Client: A methionine juts from a target helix, near a histidine and several lysines. What binds around it? The protein is a staphylococcal SarA/SarZ/Rot-like helix-turn-helix transcriptional regulator.

Target sequence: MQSPMTQTSESIFYYELHRKQLLNQVKKHYDLKLNDLLFLKHLLACDSTCIPLYQVKRNLTFSLMEVHKSLTTLTDQRIIGKKRSNEDERKVFITLTEEQIEKIKQLLNEFEVLQQNVLQGMN

Starting minibinder, 69 residues: MKAEIERLRKLAKENPNEGVKALFKAFEDVERRGRNPADVDALEEIGRYLADAKGVDPALRDEILDFLN

A model of the two together, with the target as the first chain:
Amino acid sequence: MQSPMTQTSESIFYYELHRKQLLNQVKKHYDLKLNDLLFLKHLLACDSTCIPLYQVKRNLTFSLMEVHKSLTTLTDQRIIGKKRSNEDERKVFITLTEEQIEKIKQLLNEFEVLQQNVLQGMN
Amino acid sequence: MKAEIERLRKLAKENPNEGVKALFKAFEDVERRGRNPADVDALEEIGRYLADAKGVDPALRDEILDFLN
Repeated sequence: MQSPMTQTSESIFYYELHRKQLLNQVKKHYDLKLNDLLFLKHLLACDSTCIPLYQVKRNLTFSLMEVHKSLTTLTDQRIIGKKRSNEDERKVFITLTEEQIEKIKQLLNEFEVLQQNVLQGMN
Repeated sequence: MKAEIERLRKLAKENPNEGVKALFKAFEDVERRGRNPADVDALEEIGRYLADAKGVDPALRDEILDFLN
């Protein structure tokens, strides 16, 4: 039995070994990419129902194209909402209803179980 | 690279909706090649042109505005 500290380097290899399986399971269960789940986790961490898109672009370590792809996918699936300011069309906000927030939390909790099963080999 | 951008400028004028699709592919390519600032600036200029162009589908225009701002 190895201590967690002696497994740091091996943990990276272990995750990379199983990364493809994890990504396939996320696509199978949610029709999403892992980046989309990370995007949603970031939105919950903002602790707001109306989040300026420029704030996401600045604070999330995604490229602009990655932000765009997740925004498009999540909006198309109605997992999140989007609104554009009537006064300045350059101002875009991500919107989250209470129902959407609850569903996102449930999705991320389910992902934790899925991740545990894939990465730790648990039944 | 410059030739791809000039071809994109022509496409944007001739067929704006195909121009939008090609623009997003060009942004992917620039990101993969290391985001040369001059290339990014040229692509953003084309995007601003397409956002105001006649005949662009509202959904595609919305995507341009989301991406550029």

Consultant: Every structure and binding outcome here is a computer prediction, not a measurement. The binder's second helix meets target S63, M65, H68 and K69, while its fourth reaches K57, K82, R84 and E89. Each variant is compared with the baseline, the best design so far.

Client: What does D66A+F67H do in the binder's fourth helix?

Consultant: The modelled interaction gets much weaker, with no reliable bound arrangement. Alanine cannot keep D66's salt bridges to target K82 and R84, and histidine is more polar than the phenylalanine resting against target L64, M65 and H68. Either could be responsible.

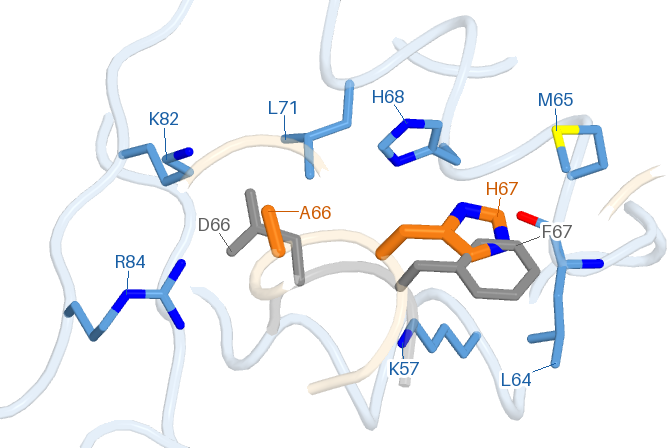
D66A+F67H on the earlier pose near target M65, K82 and R84, with old side chains gray, new ones orange and target residues blue. In every panel, a dashed line is a polar contact in that particular model; the text follows the consensus of the predictions, so the two can differ.

Client: And L65E+N69D, at the binder's tail?

Consultant: Again the modelled interaction is far weaker, and its placement uncertain. Binder L65 lies against target R84 and E89, and binder N69 against R90. Acids might suit those arginines, but the glutamate may be repelled by E89.

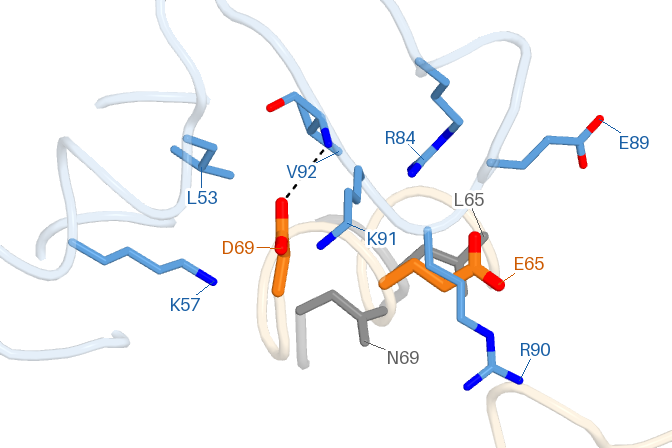
L65E+N69D near target R84, E89 and R90.

Client: What about F24L+E31S in the second helix?

Consultant: This greatly weakens the modelled interaction, leaving no dependable pose. F24 touches target H68, while E31 hydrogen-bonds to target S63 and the M65 backbone. Both replacements are smaller and may fall short.

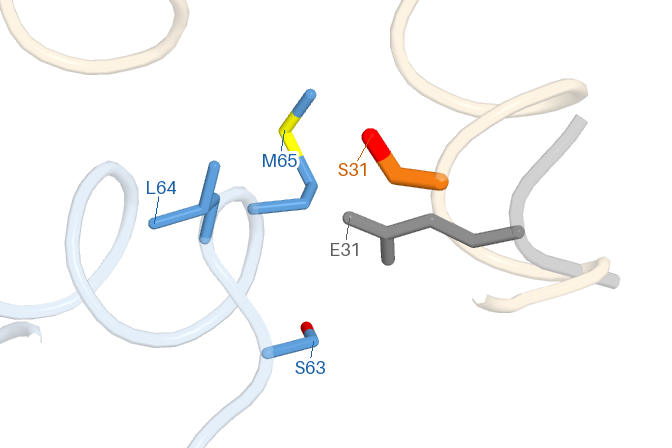
E31S on the earlier pose, by target S63, L64 and M65.

Client: How does E28W+F67V fare?

Consultant: The modelled interaction gets weaker. Tryptophan touches target M65 and E66 but gives up the salt bridge to K69, and valine no longer reaches target L64. Binder E31 also loses its hydrogen bonds, and new contacts elsewhere apparently fail to compensate.

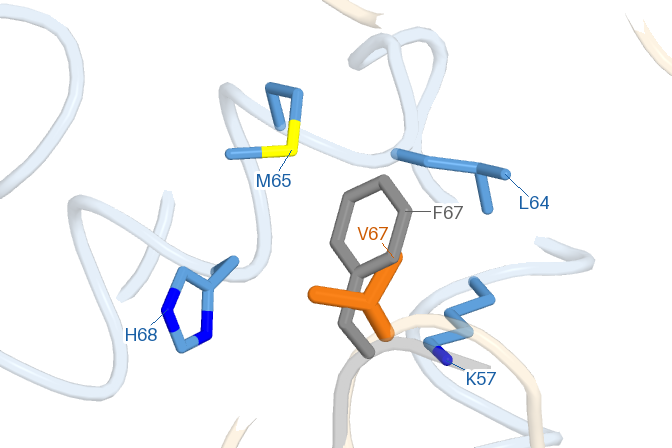
F67V beside target K57, L64, M65 and H68.

Client: Suppose E31S+F67H are paired?

Consultant: The result is a much weaker modelled interaction, without a trustworthy pose. Shortening E31 and making position 67 polar could disturb both sides of target M65, though neither substitution appears alone.

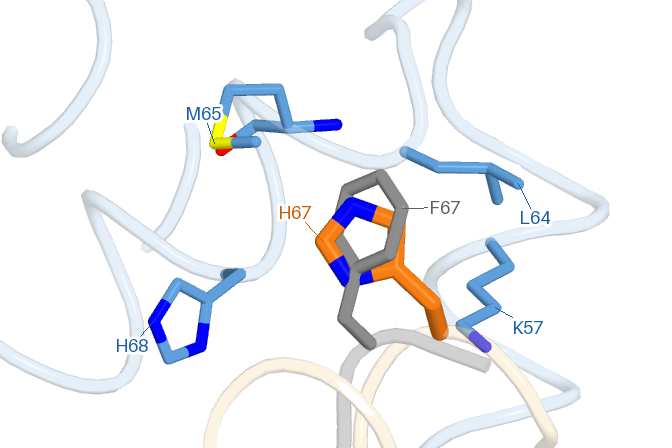
F67H beside target L64, M65 and H68.

Client: What happens with E44L+F67L?

Consultant: The modelled interaction gets stronger, making this the baseline. Position 44, in the third helix, has no lasting target contact before or after. L67 keeps the backbone hydrogen bond to target K57 but loses phenylalanine's packing. Meanwhile binder F27 meets target M65, E31 bonds to the target L64 backbone, and E63 bonds to target H68. The binder may settle differently, but neither substitution can claim the credit.

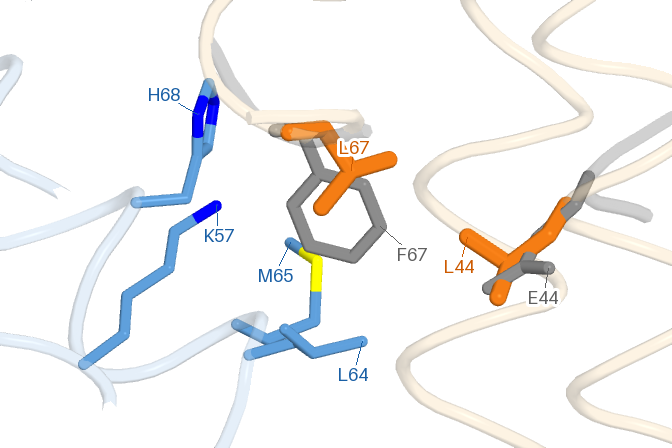
E44L+F67L, with target K57, L64, M65 and H68.

Client: R61K+D66E preserves both charges. What follows?

Consultant: A large weakening of the modelled interaction. K61 still pairs with target E89, but E66 bridges only to target K82, dropping R84. Binder D62 also loses K82, and E63 its bond to H68. The acid's length may matter as well as its charge.

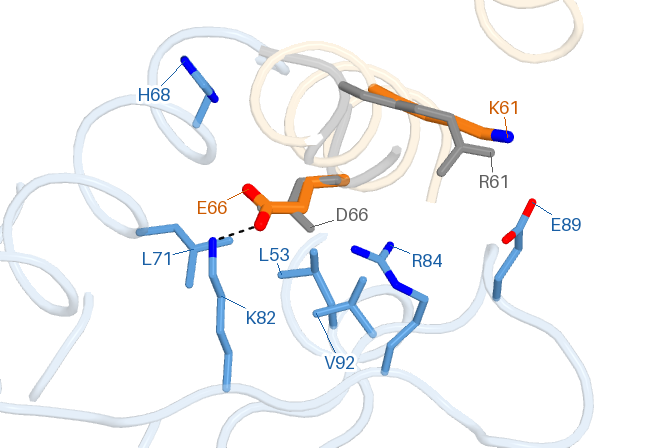
R61K+D66E near target K82, R84 and E89.

Client: And F27W+E31D?

Consultant: The modelled interaction comes out much weaker. Tryptophan adds target L64 to its M65 contact, while aspartate keeps the hydrogen bonds but stops packing against M65. Such small changes hardly explain the drop, although the larger ring might fit awkwardly.

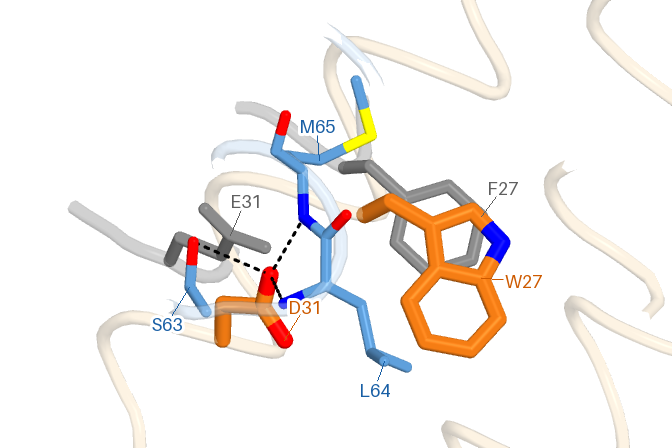
F27W+E31D beside target S63, L64 and M65.

Client: Where does D66T+N69Q lead?

Consultant: To a weaker modelled interaction. Neutral threonine offers target R84 a hydrogen bond in place of the salt bridges to K82 and R84. Glutamine shifts toward target K91 and V92, abandoning asparagine's backbone bonds to Y54 and R90. The lost charge pairing is a plausible cause.

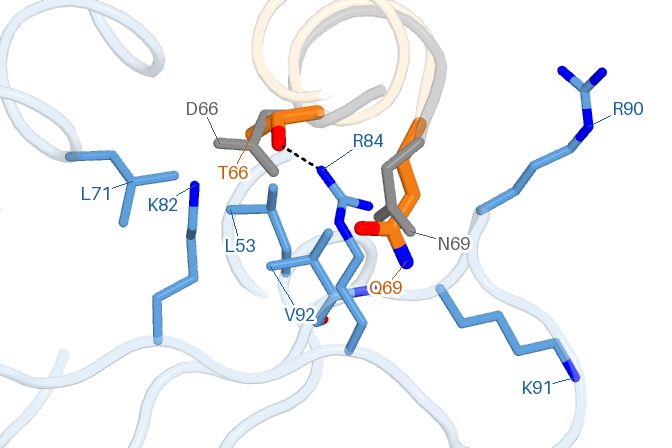
D66T+N69Q near target K82, R84, K91 and V92.

Client: What of E28I+R61F?

Consultant: The modelled interaction weakens sharply, and no convincing pose emerges. These hydrophobic side chains cannot form the salt bridges from E28 to target K69 and from R61 to target E89.

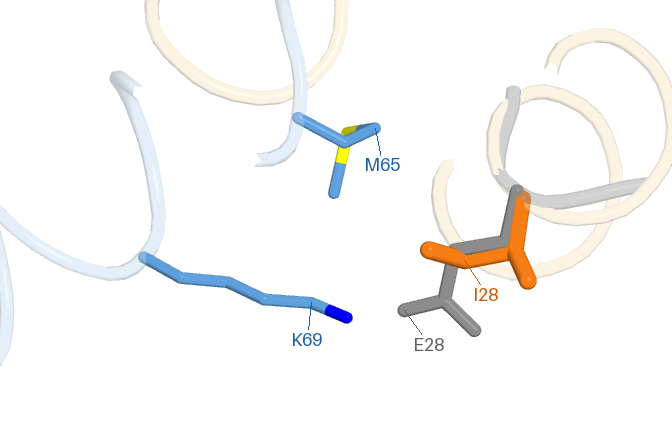
E28I on the earlier pose, by target M65 and K69.

Client: How about R61I+L68Y?

Consultant: It gives a far weaker modelled interaction, also without a settled pose. Isoleucine cannot pair with target E89, and tyrosine adds bulk where binder L68 only grazes target K57. Both variants that remove R61's charge fare badly, suggesting it matters, though each carries another substitution.

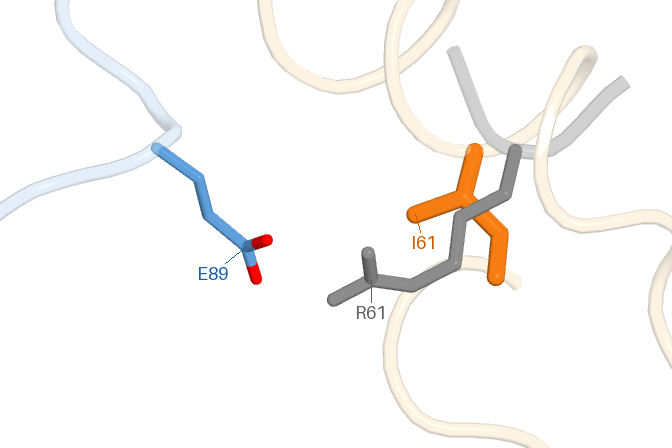
R61I on the earlier pose, by target E89.

Client: What does L68I+N69Y bring?

Consultant: A stronger modelled interaction, so the baseline takes both substitutions. I68 still just brushes target K57. Tyrosine trades asparagine's backbone bonds and contacts with target L53 and V92 for packing against R90, and aromatic rings often sit well on arginine. Binder L67 now touches target L64 and M65, and D62 packs against R84, which may offset the lost polar contacts.

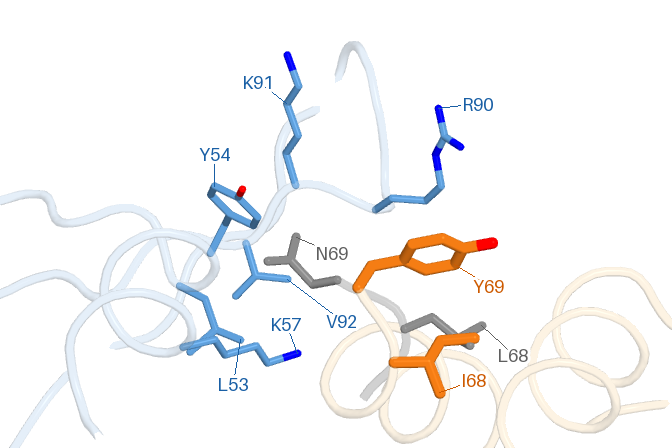
L68I+N69Y near target Y54, K57, R90 and V92.

Client: And E28V+E63D?

Consultant: The modelled interaction is essentially unchanged, and the baseline stays. Valine keeps contact with target M65 without bridging to K69, while the shorter D63 scarcely reaches target H68. That salt bridge appears dispensable here.

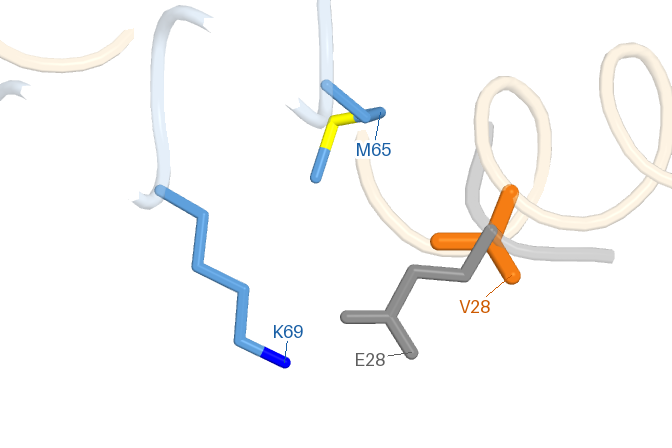
E28V beside target M65 and K69.

Client: What about E28K+R35Y?

Consultant: The modelled interaction becomes much weaker. Lysine still touches target M65 but replaces K69's partner with a like charge. In the binder's loop, tyrosine loses arginine's contact with target S63. Since the valine variant manages without the bridge, repulsion or the loop change seems likelier to blame.

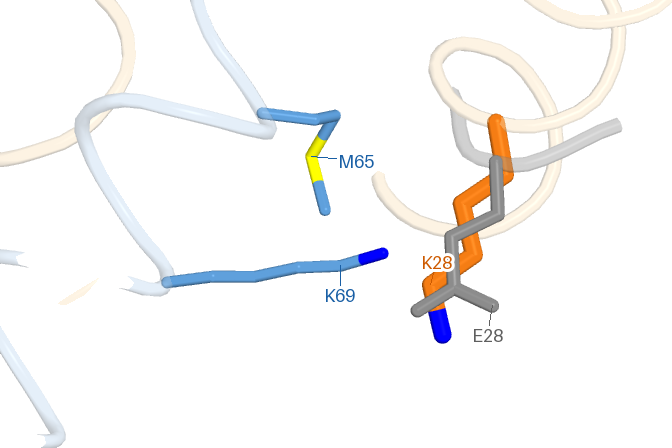
E28K beside target M65 and K69.

Client: How does F27L+E28M compare?

Consultant: It makes the modelled interaction weaker. Both new side chains touch target M65, but the K69 bridge goes, and binder L67 slips off target M65 and H68. Leucine may support this patch less well than the phenylalanine ring.

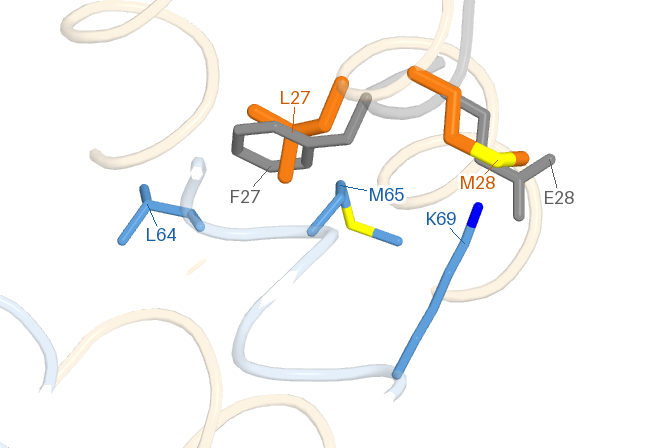
F27L+E28M near target L64, M65 and K69.

Client: And E31D+E63N?

Consultant: The modelled interaction strengthens, and this becomes the baseline. D31 keeps the hydrogen bond to target S63, though it packs less and sits near the like-charged target E66. Neutral N63 rests against target H68, as glutamate does. The contacts do not explain the gain. Aspartate's acceptability here does cast suspicion on tryptophan in F27W+E31D, albeit in a different background.

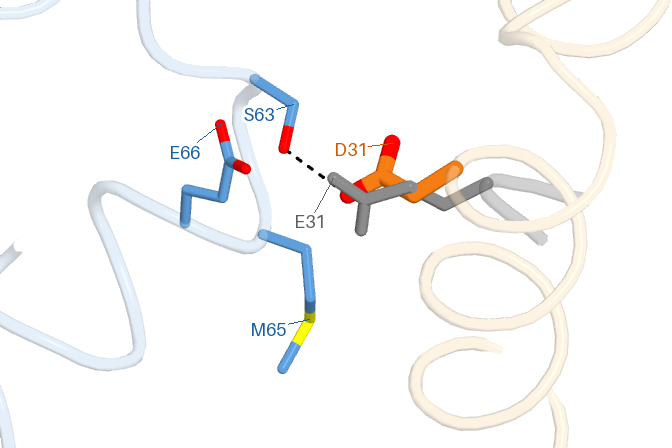
E31D beside target S63, M65 and E66.

Client: What does F24L+N63Q do?

Consultant: The modelled interaction gets weaker. F24 spans target M65 and H68, whereas leucine reaches only M65, and glutamine retains asparagine's H68 contact. Losing the ring against the histidine may outweigh small packing gains elsewhere.

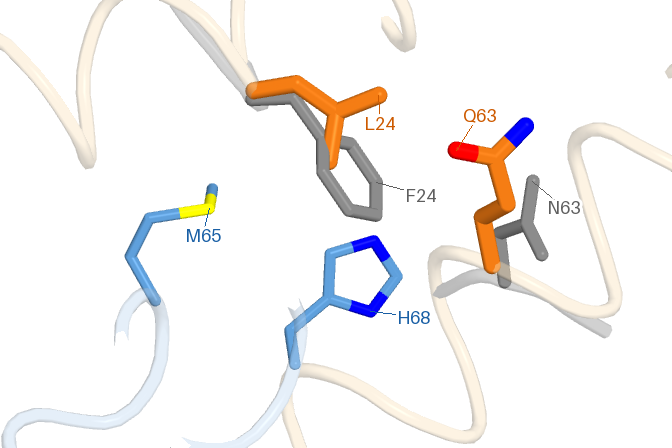
F24L+N63Q beside target M65 and H68.

Client: Which design comes out best?

Consultant: The one carrying E31D+E44L+E63N+F67L+L68I+N69Y. Its modelled interaction is much stronger than the starting design's, and its interface is predicted with confidence.

Its sequence: MKAEIERLRKLAKENPNEGVKALFKAFEDVDRRGRNPADVDALLEIGRYLADAKGVDPALRDNILDLIY

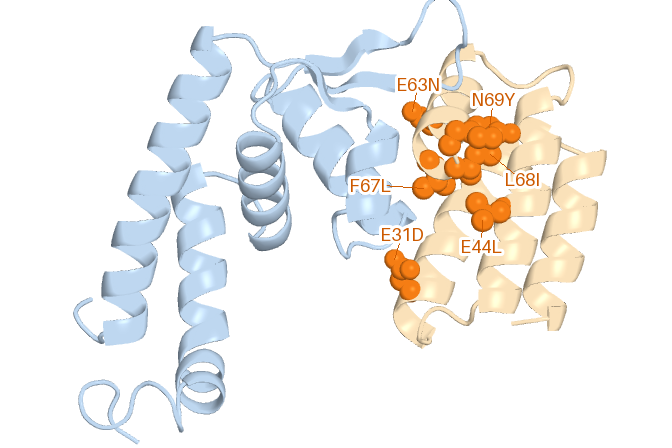
The final complex, with the target pale blue, the binder pale orange and side chains that differ from the start as orange spheres.

Client: So what does this target want from a binder?

Consultant: The predictions favor a hydrophobic cover over target L64, M65 and H68, made by phenylalanines at binder positions 24 and 27 and leucine at 67. Around it, they favor aspartate at 66 for target K82 and R84, aspartate at 62 for R84, and arginine at 61 for E89. A short acid at 31 suits target S63, with R35 alongside. Asparagine at 63 fits against H68, leucine at 65 against E89, and tyrosine at 69 against R90. Position 28 accepts glutamate or valine beside M65.

They disfavor lengthening or neutralizing D66, making R61 hydrophobic, replacing either phenylalanine, and placing lysine at 28, serine at 31 or histidine at 67. Because the substitutions all come in pairs, each of these preferences remains an inference.